Interviewer: The target is a DUF1104 domain-containing protein from Campylobacterales, possibly just one domain of it: MKQLFKLIFVIIFTSTLFAEDFSEMSTQELIAIMGYVKPANLPKFKSELRSRVSSMSSNEKKKYKKNLSKMK

The starting binder is an antibody Fv: VH: EVQLLESGGGLVQPGGSLRLSCAASGFTISRSDMSWVRQAPGKGLEWVSAINAYLGTTYYADSVKGRFTISRDNSKNTLYLQMNSLRAEDTAVYYCAKDHNREQYIDFWGQGTLVTVSS VL: DIQMTQSPSSLSASVGDRVTITCRASQSINTNLNWYQQKPGKAPKLLIYAASSLQSGVPSRFSGSGSGTDFTLTISSLQPEDFATYYCQQDADYPSTFGQGTKVEIK

Modelled complex:
């Protein structure tokens, strides 16, 4: 229930506040919305997310890898 | 030019409450990750709390979790730290900080506001 | 939580000396390590971000190196204005954490 409310908030927030410029989001925020980006925005999202991978910490990489399954 | 101006510090008794404000100018606070960092007299820096720009996710040091709340009012371009159940060890200068969203380093600091918690 | 340990806690040096300060993380933080300078009564100032990237306006005598768990701040030729306290900070994970600081004093 708590996780579902977070997901609904994230989807609404991403669709209304910053539809085109993921480059201004933190790496933690980008990881949090994996799997919830609208198809039209997915190419830009994947490009930005990929540019962050080399600088991710161990904990960020773990969360990123877990969330990869949500993008399929 | 980026400027951060903290206010709301002062003397408060243990168990009391205080709200710190940080008026931001030169950038839009809703588009920047923001944080609070404190420094007890004669001691080192301690990260306290942060809020993410776009999702508004909040984070806290264990020492303040459940007692402090970071928030912002985007219409006033102002960051807040609500401090409840204050303790002597919360005595410090509190700095408002603008974080770089992508890289997460602190690129701008306020001048600090002193909070003293004593009987 | 990721603990940051700075070494030494303090040092005494003369103008012109090469100064080296180290910072160790309790787990790998990749290059997510920043260095700050603080003078008495002032807010900290960013020197180095991402382990080795020099912030705009910071003199080139400051340099940073390292990745993973071991990091170094170097001042190649200490100047009078460099007597201050230096802090490392990891920004790899929340909660973010600072080292305990290194005070650089005039000898």
């Amino acid at each position: 229930m708590k996780q579902l409310f977070k997901l609904i908030f994230v989807i609404i927030f991403t669709s209304t506040l910053f539809a085109e410029d993921f480059s201004e989001m933190s790496t933690q925020e980008l990881i949090a919305i994996m799997g919830y980006v609208k198809p039209a925005n997915l190419p830009k999202f994947k490009s930005e997310l990929r540019s962050r991978v080399s600088s991710m910490s161990s904990n960020e990489k773990k969360k990123y890898k877990k969330n990869l399954s949500k993008m399929k | 030019e980026v400027q951060l101006l903290e206010s709301g510090g002062g003397l408060v008794q243990p168990g009391g409450s205080l709200r710190l404000s940080c008026a931001a100018s030169g950038f839009t606070i809703s588009r920047s990750d923001m944080s609070w960092v404190r420094q007890a007299p004669g001691k080192g820096l301690e990260w306290v709390s942060a809020i993410n720009a776009y999702l508004g996710t909040t984070y806290y040091a264990d020492s303040v979790k459940g007692r402090f709340t970071i928030s912002r009012d985007n219409s006033k371009n102002t960051l807040y730290l609500q401090m409840n159940s204050l303790r002597a060890e919360d005595t410090a200068v509190y700095y408002c900080a603008k974080d770089h969203n992508r890289e997460q380093y602190i690129d701008f600091w306020g001048q600090g506001t002193l909070v003293t918690v004593s009987s | 939580d990721i603990q940051m340990t700075q070494s030494p806690s303090s040092l005494s040096a003369s103008v012109g000396d090469r100064v080296t300060i180290t910072c160790r993380a309790s787990q790998s933080i990749n290059t997510n390590l920043n260095w700050y300078q603080q003078k008495p009564g002032k807010a900290p100032k960013l020197l180095i971000y991402a382990a080795s990237s020099l912030q705009s306006g910071v003199p080139s005598r400051f340099s940073g190196s390292g990745s993973g768990t071991d990091f170094t701040l170097t001042i190649s030729s200490l100047q009078p204005e460099d007597f201050a306290t230096y802090y490392c900070q990891q920004d790899a994970d929340y909660p973010s954490t600072f080292g305990q600081g290194t005070k650089v004093e005039i000898k």

Where do they meet?

Designer: On a mostly helical surface. The heavy chain covers acidic E24 and E29 and nearby hydrophobic residues, while the light chain follows the polar stretch from S54 to N59. Binder residues carry H: or L:, target residues have no prefix, and numbering is sequential along each chain. All structures and binding effects here are computed, with none measured.

Interviewer: What does H:A53H do in CDR-H2?

Designer: It is predicted to impair binding severely. The alanine only grazes E29, and the mutant has no reliable docking arrangement. There may be too little room for a ring.

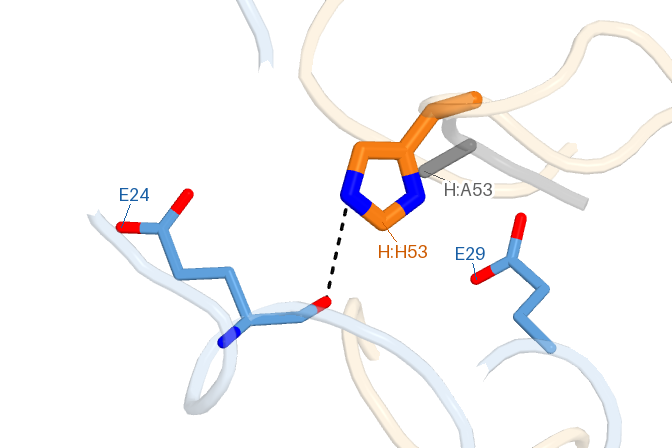
H:A53H beside E24 and E29, with the old side chain gray, the new one orange and target residues blue. These views use one predicted model apiece and draw its polar contacts as dashes; the text follows the consensus of the predictions, so the two can differ.

Interviewer: And L:Y94D, in CDR-L3?

Designer: A large predicted loss. The tyrosine rests against Q28, and with aspartate the complex cannot be placed with confidence. A short, charged group probably cannot replace that broad surface.

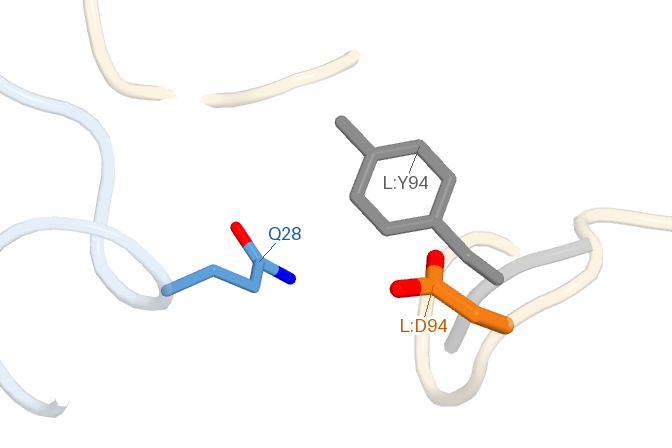
L:Y94D near Q28, laid onto the baseline pose.

Interviewer: What about H:Y54L in CDR-H2?

Designer: Computed binding goes down sharply. The tyrosine lies against F18, E24, M25 and E29, hydrogen-bonding to E24 and, through its backbone, to E29. Leucine leaves the pose uncertain, suggesting that the ring or its hydroxyl matters.

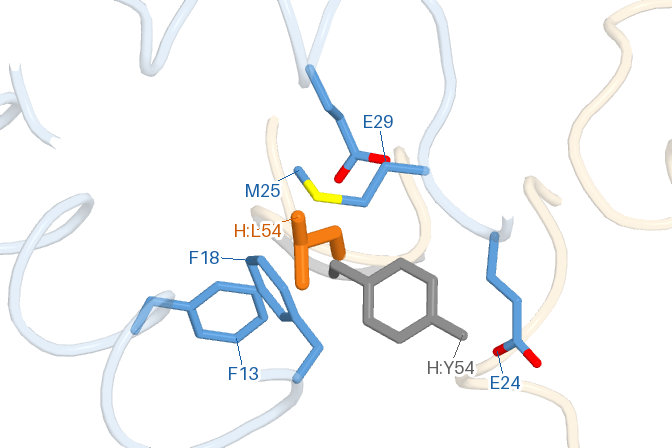
H:Y54L with F13, F18, E24, M25 and E29, overlaid on the baseline pose.

Interviewer: And H:Y54F?

Designer: Predicted affinity rises, making this the baseline. Phenylalanine gives up the hydrogen bond to E24 and touches F13 instead of F18, keeping the other contacts. Taken with leucine, this suggests that the flat aromatic ring is what counts.

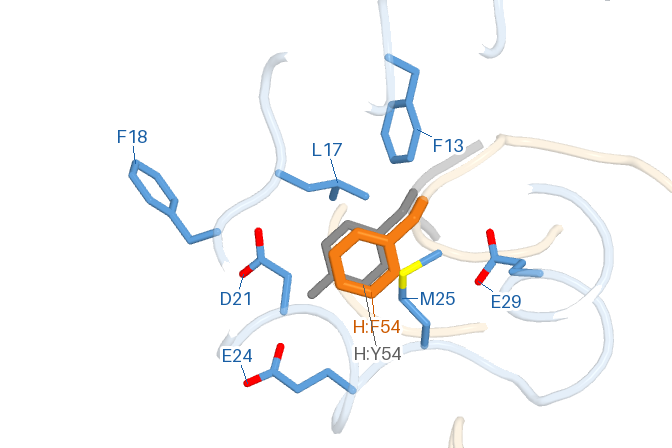
H:Y54F among F13, F18, E24, M25 and E29.

Interviewer: How does H:N101H fare in CDR-H3?

Designer: It is predicted to destabilize the complex. Both residues touch E24, but only asparagine hydrogen-bonds to its backbone. Histidine presumably cannot position a donor as well.

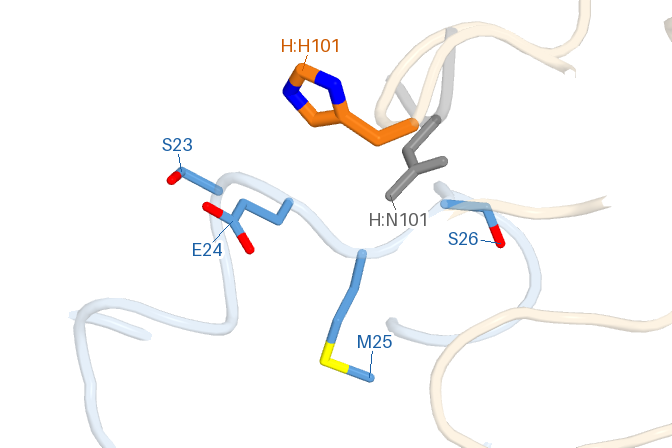
H:N101H near S23, E24, M25 and S26.

Interviewer: Back in CDR-H2, what about H:L55H?

Designer: Predicted affinity falls steeply, and no dependable pose emerges. Leucine nestles against F13, E29 and I33, with a backbone hydrogen bond to E29. A polar ring probably suits this largely greasy patch poorly.

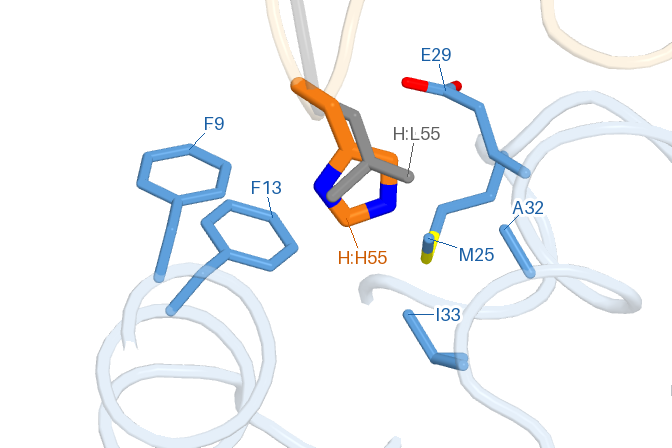
H:L55H with F13, E29 and I33, laid onto the baseline pose.

Interviewer: What if H:N52I, H:F54I and H:L55S come together?

Designer: The predicted loss is large, and the placement is again uncertain. All three original residues lie against E29, and the latter two also cover F13. Stripping away the ring and the leucine plausibly hurts, but the blame cannot be divided.

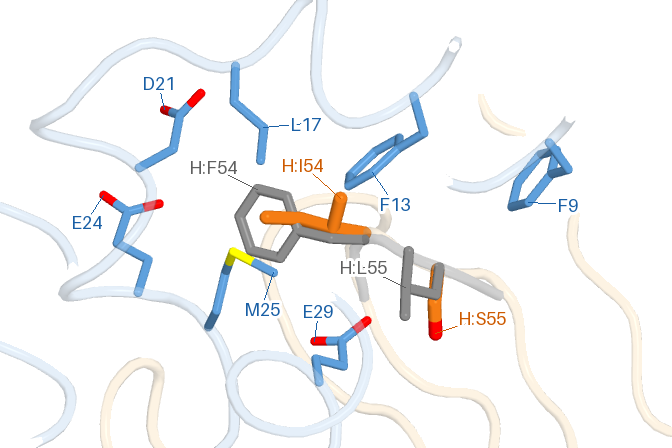
H:F54I and H:L55S near F13, E24, M25 and E29, overlaid on the baseline pose.

Interviewer: What happens with H:D33P in CDR-H1?

Designer: Computed binding is essentially unchanged, so the baseline stays. Aspartate sits near the like-charged E29, whereas proline makes no lasting contact. Meanwhile H:R102 loses its salt bridge to E48 and hydrogen bond to S51, and instead touches S23 and bonds to its backbone. That trade may cancel any relief from repulsion.

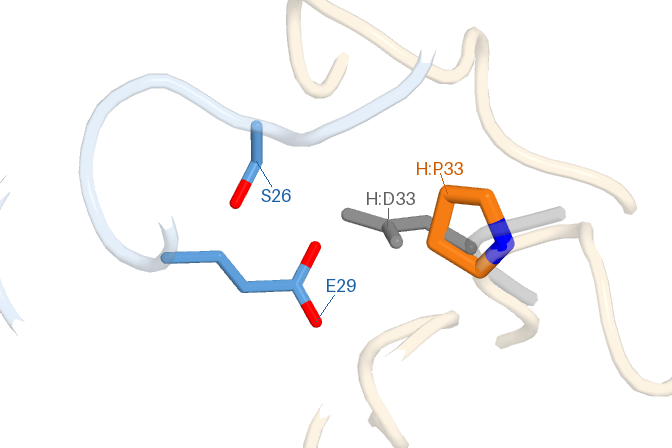
H:D33P beside S26 and E29.

Interviewer: And H:R31K, in the same loop?

Designer: That is predicted to impair binding. In the baseline, arginine forms salt bridges with D21 and E24, while lysine only brushes E24. The charge is the same, so arginine's reach and broad guanidinium group likely matter.

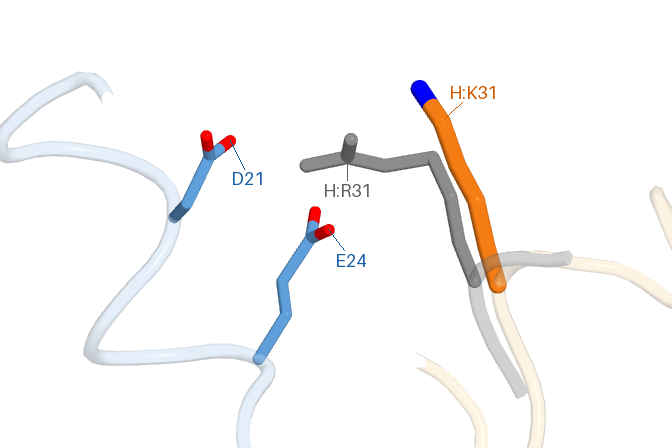
H:R31K with D21 and E24.

Interviewer: What does L:D93N do in CDR-L3?

Designer: Computed binding drops a long way. Aspartate touches and hydrogen-bonds to N59, and the mutant has no trustworthy pose. Asparagine can hydrogen-bond too, so the negative charge may be important, though the N59 contact alone does not explain so large an effect.

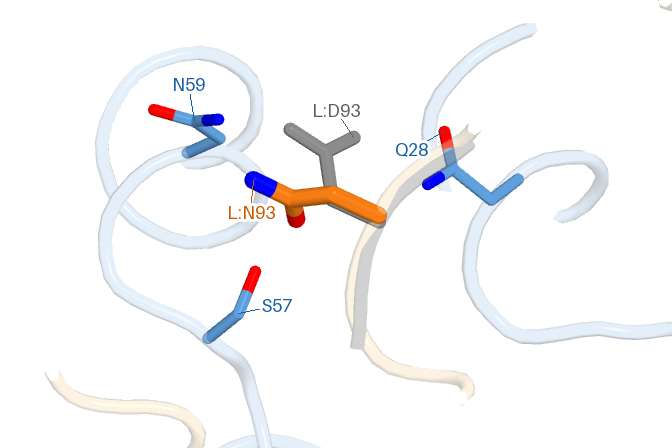
L:D93N near Q28, S57 and N59, laid onto the baseline pose.

Interviewer: How about L:N32K in CDR-L1?

Designer: A predicted gain, and it is carried forward. Asparagine's hydrogen bond to the S55 backbone gives way to a salt bridge with E60. The longer, positive side chain seems to find a better partner in that acid.

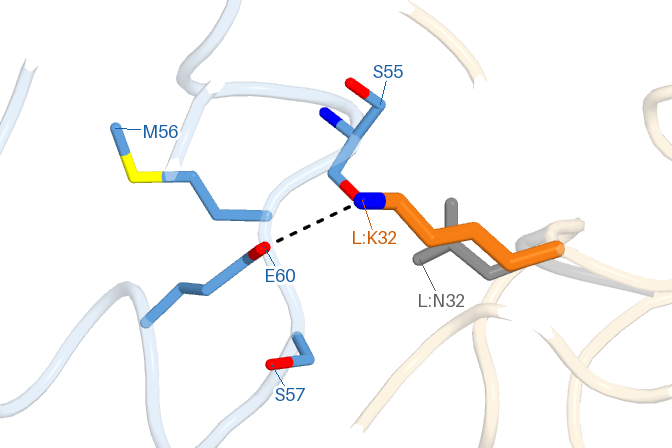
L:N32K with S55, M56, S57 and E60.

Interviewer: And L:A92F in CDR-L3?

Designer: Predicted affinity holds about level, and the alanine stays. Its backbone hydrogen bond to S57 is replaced by phenylalanine's contact with M56 and S57, and L:D93 also meets S57. The added surface may merely repay the lost bond.

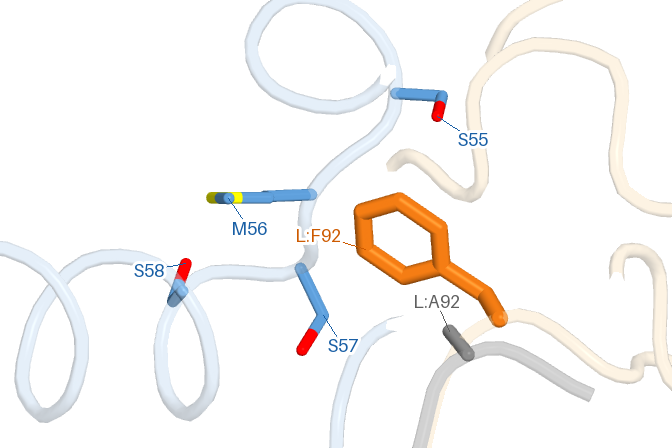
L:A92F beside S55, M56, S57 and S58.

Interviewer: What comes of H:Y59L in CDR-H2?

Designer: Computed binding goes down. Tyrosine just skims Q28, and leucine has no persistent contact with the target. So faint a contact hardly accounts for the result.

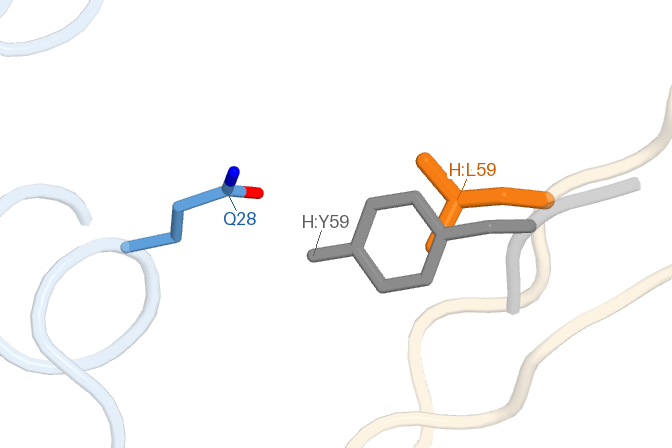
H:Y59L near Q28.

Interviewer: And L:A92G?

Designer: It is predicted to stabilize the complex and joins the baseline. Glycine keeps the backbone hydrogen bond to S57. In CDR-L1, L:Q27 gains hydrogen bonds to S58 and N59, and L:S28 pairs backbone to backbone with S58. Since phenylalanine is tolerated here, crowding is an unlikely explanation; glycine's flexibility may let the loops settle better.

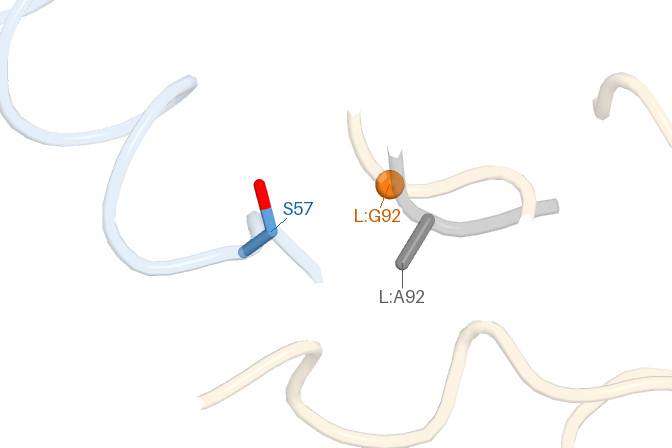
L:A92G beside S57.

Interviewer: What about combining L:S28R and L:T31I in CDR-L1 with L:D91T in CDR-L3?

Designer: Together they are predicted to improve binding, and all three are kept. Arginine preserves the backbone bonding to S58, and isoleucine presses against S55, which threonine only grazed. L:T91 lightly touches E60, where aspartate had no stable contact. The gain comes despite H:N101 no longer leaning on E24 and L:Q27 losing its bond to S58. Closer packing or one less negative charge near E60 could help, but no substitution is tested alone.

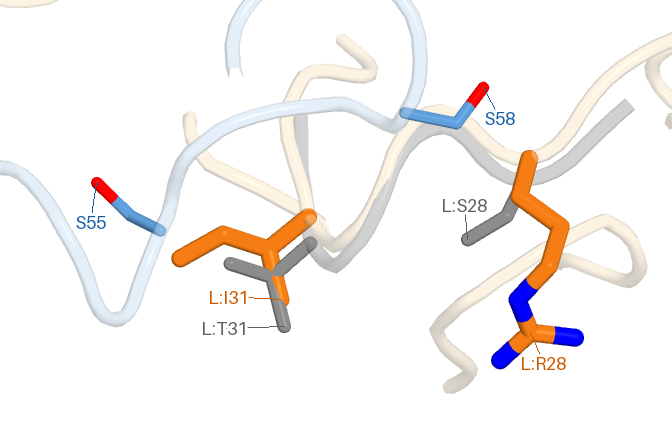
L:S28R and L:T31I with S55 and S58.

Interviewer: And H:F54Y, H:L55F and H:G56P together in CDR-H2?

Designer: Predicted affinity falls, so the baseline stands. Tyrosine keeps M25 and E29 but loses F13 and E24. H:F55 retains I33 and the backbone bond to E29, but trades packing against F13 and E29 for F9. Proline also meets F9, whereas glycine brushed E29. Elsewhere, H:R31 loses its salt bridges and H:R102 its bond to S51. The loop seems to shift away from useful partners, though no single substitution can be blamed.

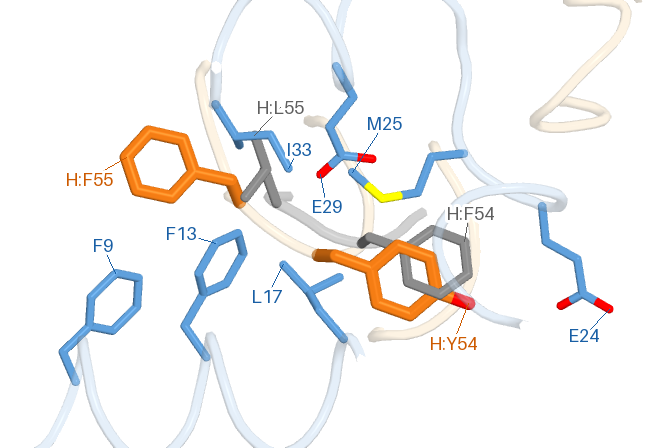
H:F54Y and H:L55F among F9, F13, E24, M25, E29 and I33.

Interviewer: Which design comes out best overall?

Designer: The one carrying H:Y54F, L:S28R, L:T31I, L:N32K, L:D91T and L:A92G: VH: EVQLLESGGGLVQPGGSLRLSCAASGFTISRSDMSWVRQAPGKGLEWVSAINAFLGTTYYADSVKGRFTISRDNSKNTLYLQMNSLRAEDTAVYYCAKDHNREQYIDFWGQGTLVTVSS VL: DIQMTQSPSSLSASVGDRVTITCRASQRINIKLNWYQQKPGKAPKLLIYAASSLQSGVPSRFSGSGSGTDFTLTISSLQPEDFATYYCQQTGDYPSTFGQGTKVEIK

Its predicted binding is far better than the starting design's, and its interface is modelled with confidence. L:D93 also forms a salt bridge with K63 there, which may help explain the preference for an acid.

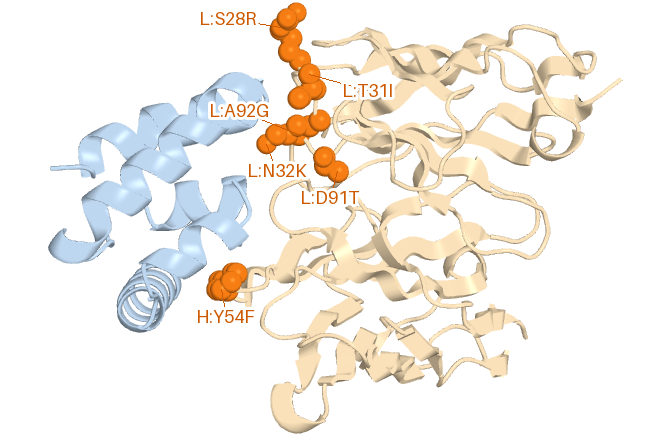
The final complex, with the target pale blue, the binder pale orange and side chains that differ from the start as orange spheres.

Interviewer: So what does this target want from a binder?

Designer: On the heavy chain, the predictions favor phenylalanine at H:54 and leucine at H:55, covering F13, M25, I33 and E29. Around them, they favor arginine at H:31 for D21 and E24, and asparagine at H:101 for the E24 backbone.

On the light chain, they favor lysine at L:32 for E60, aspartate at L:93 for N59 and K63, tyrosine at L:94 against Q28, and glycine at L:92, with backbone hydrogen bonds to S57 and S58. The substitutions at L:28, L:31 and L:91 are supported only as a set.

They argue against histidine at H:53, H:55 or H:101, replacing the aromatic rings at H:54, H:59 or L:94 with smaller side chains, and assuming that similar residues are interchangeable at H:31 or L:93.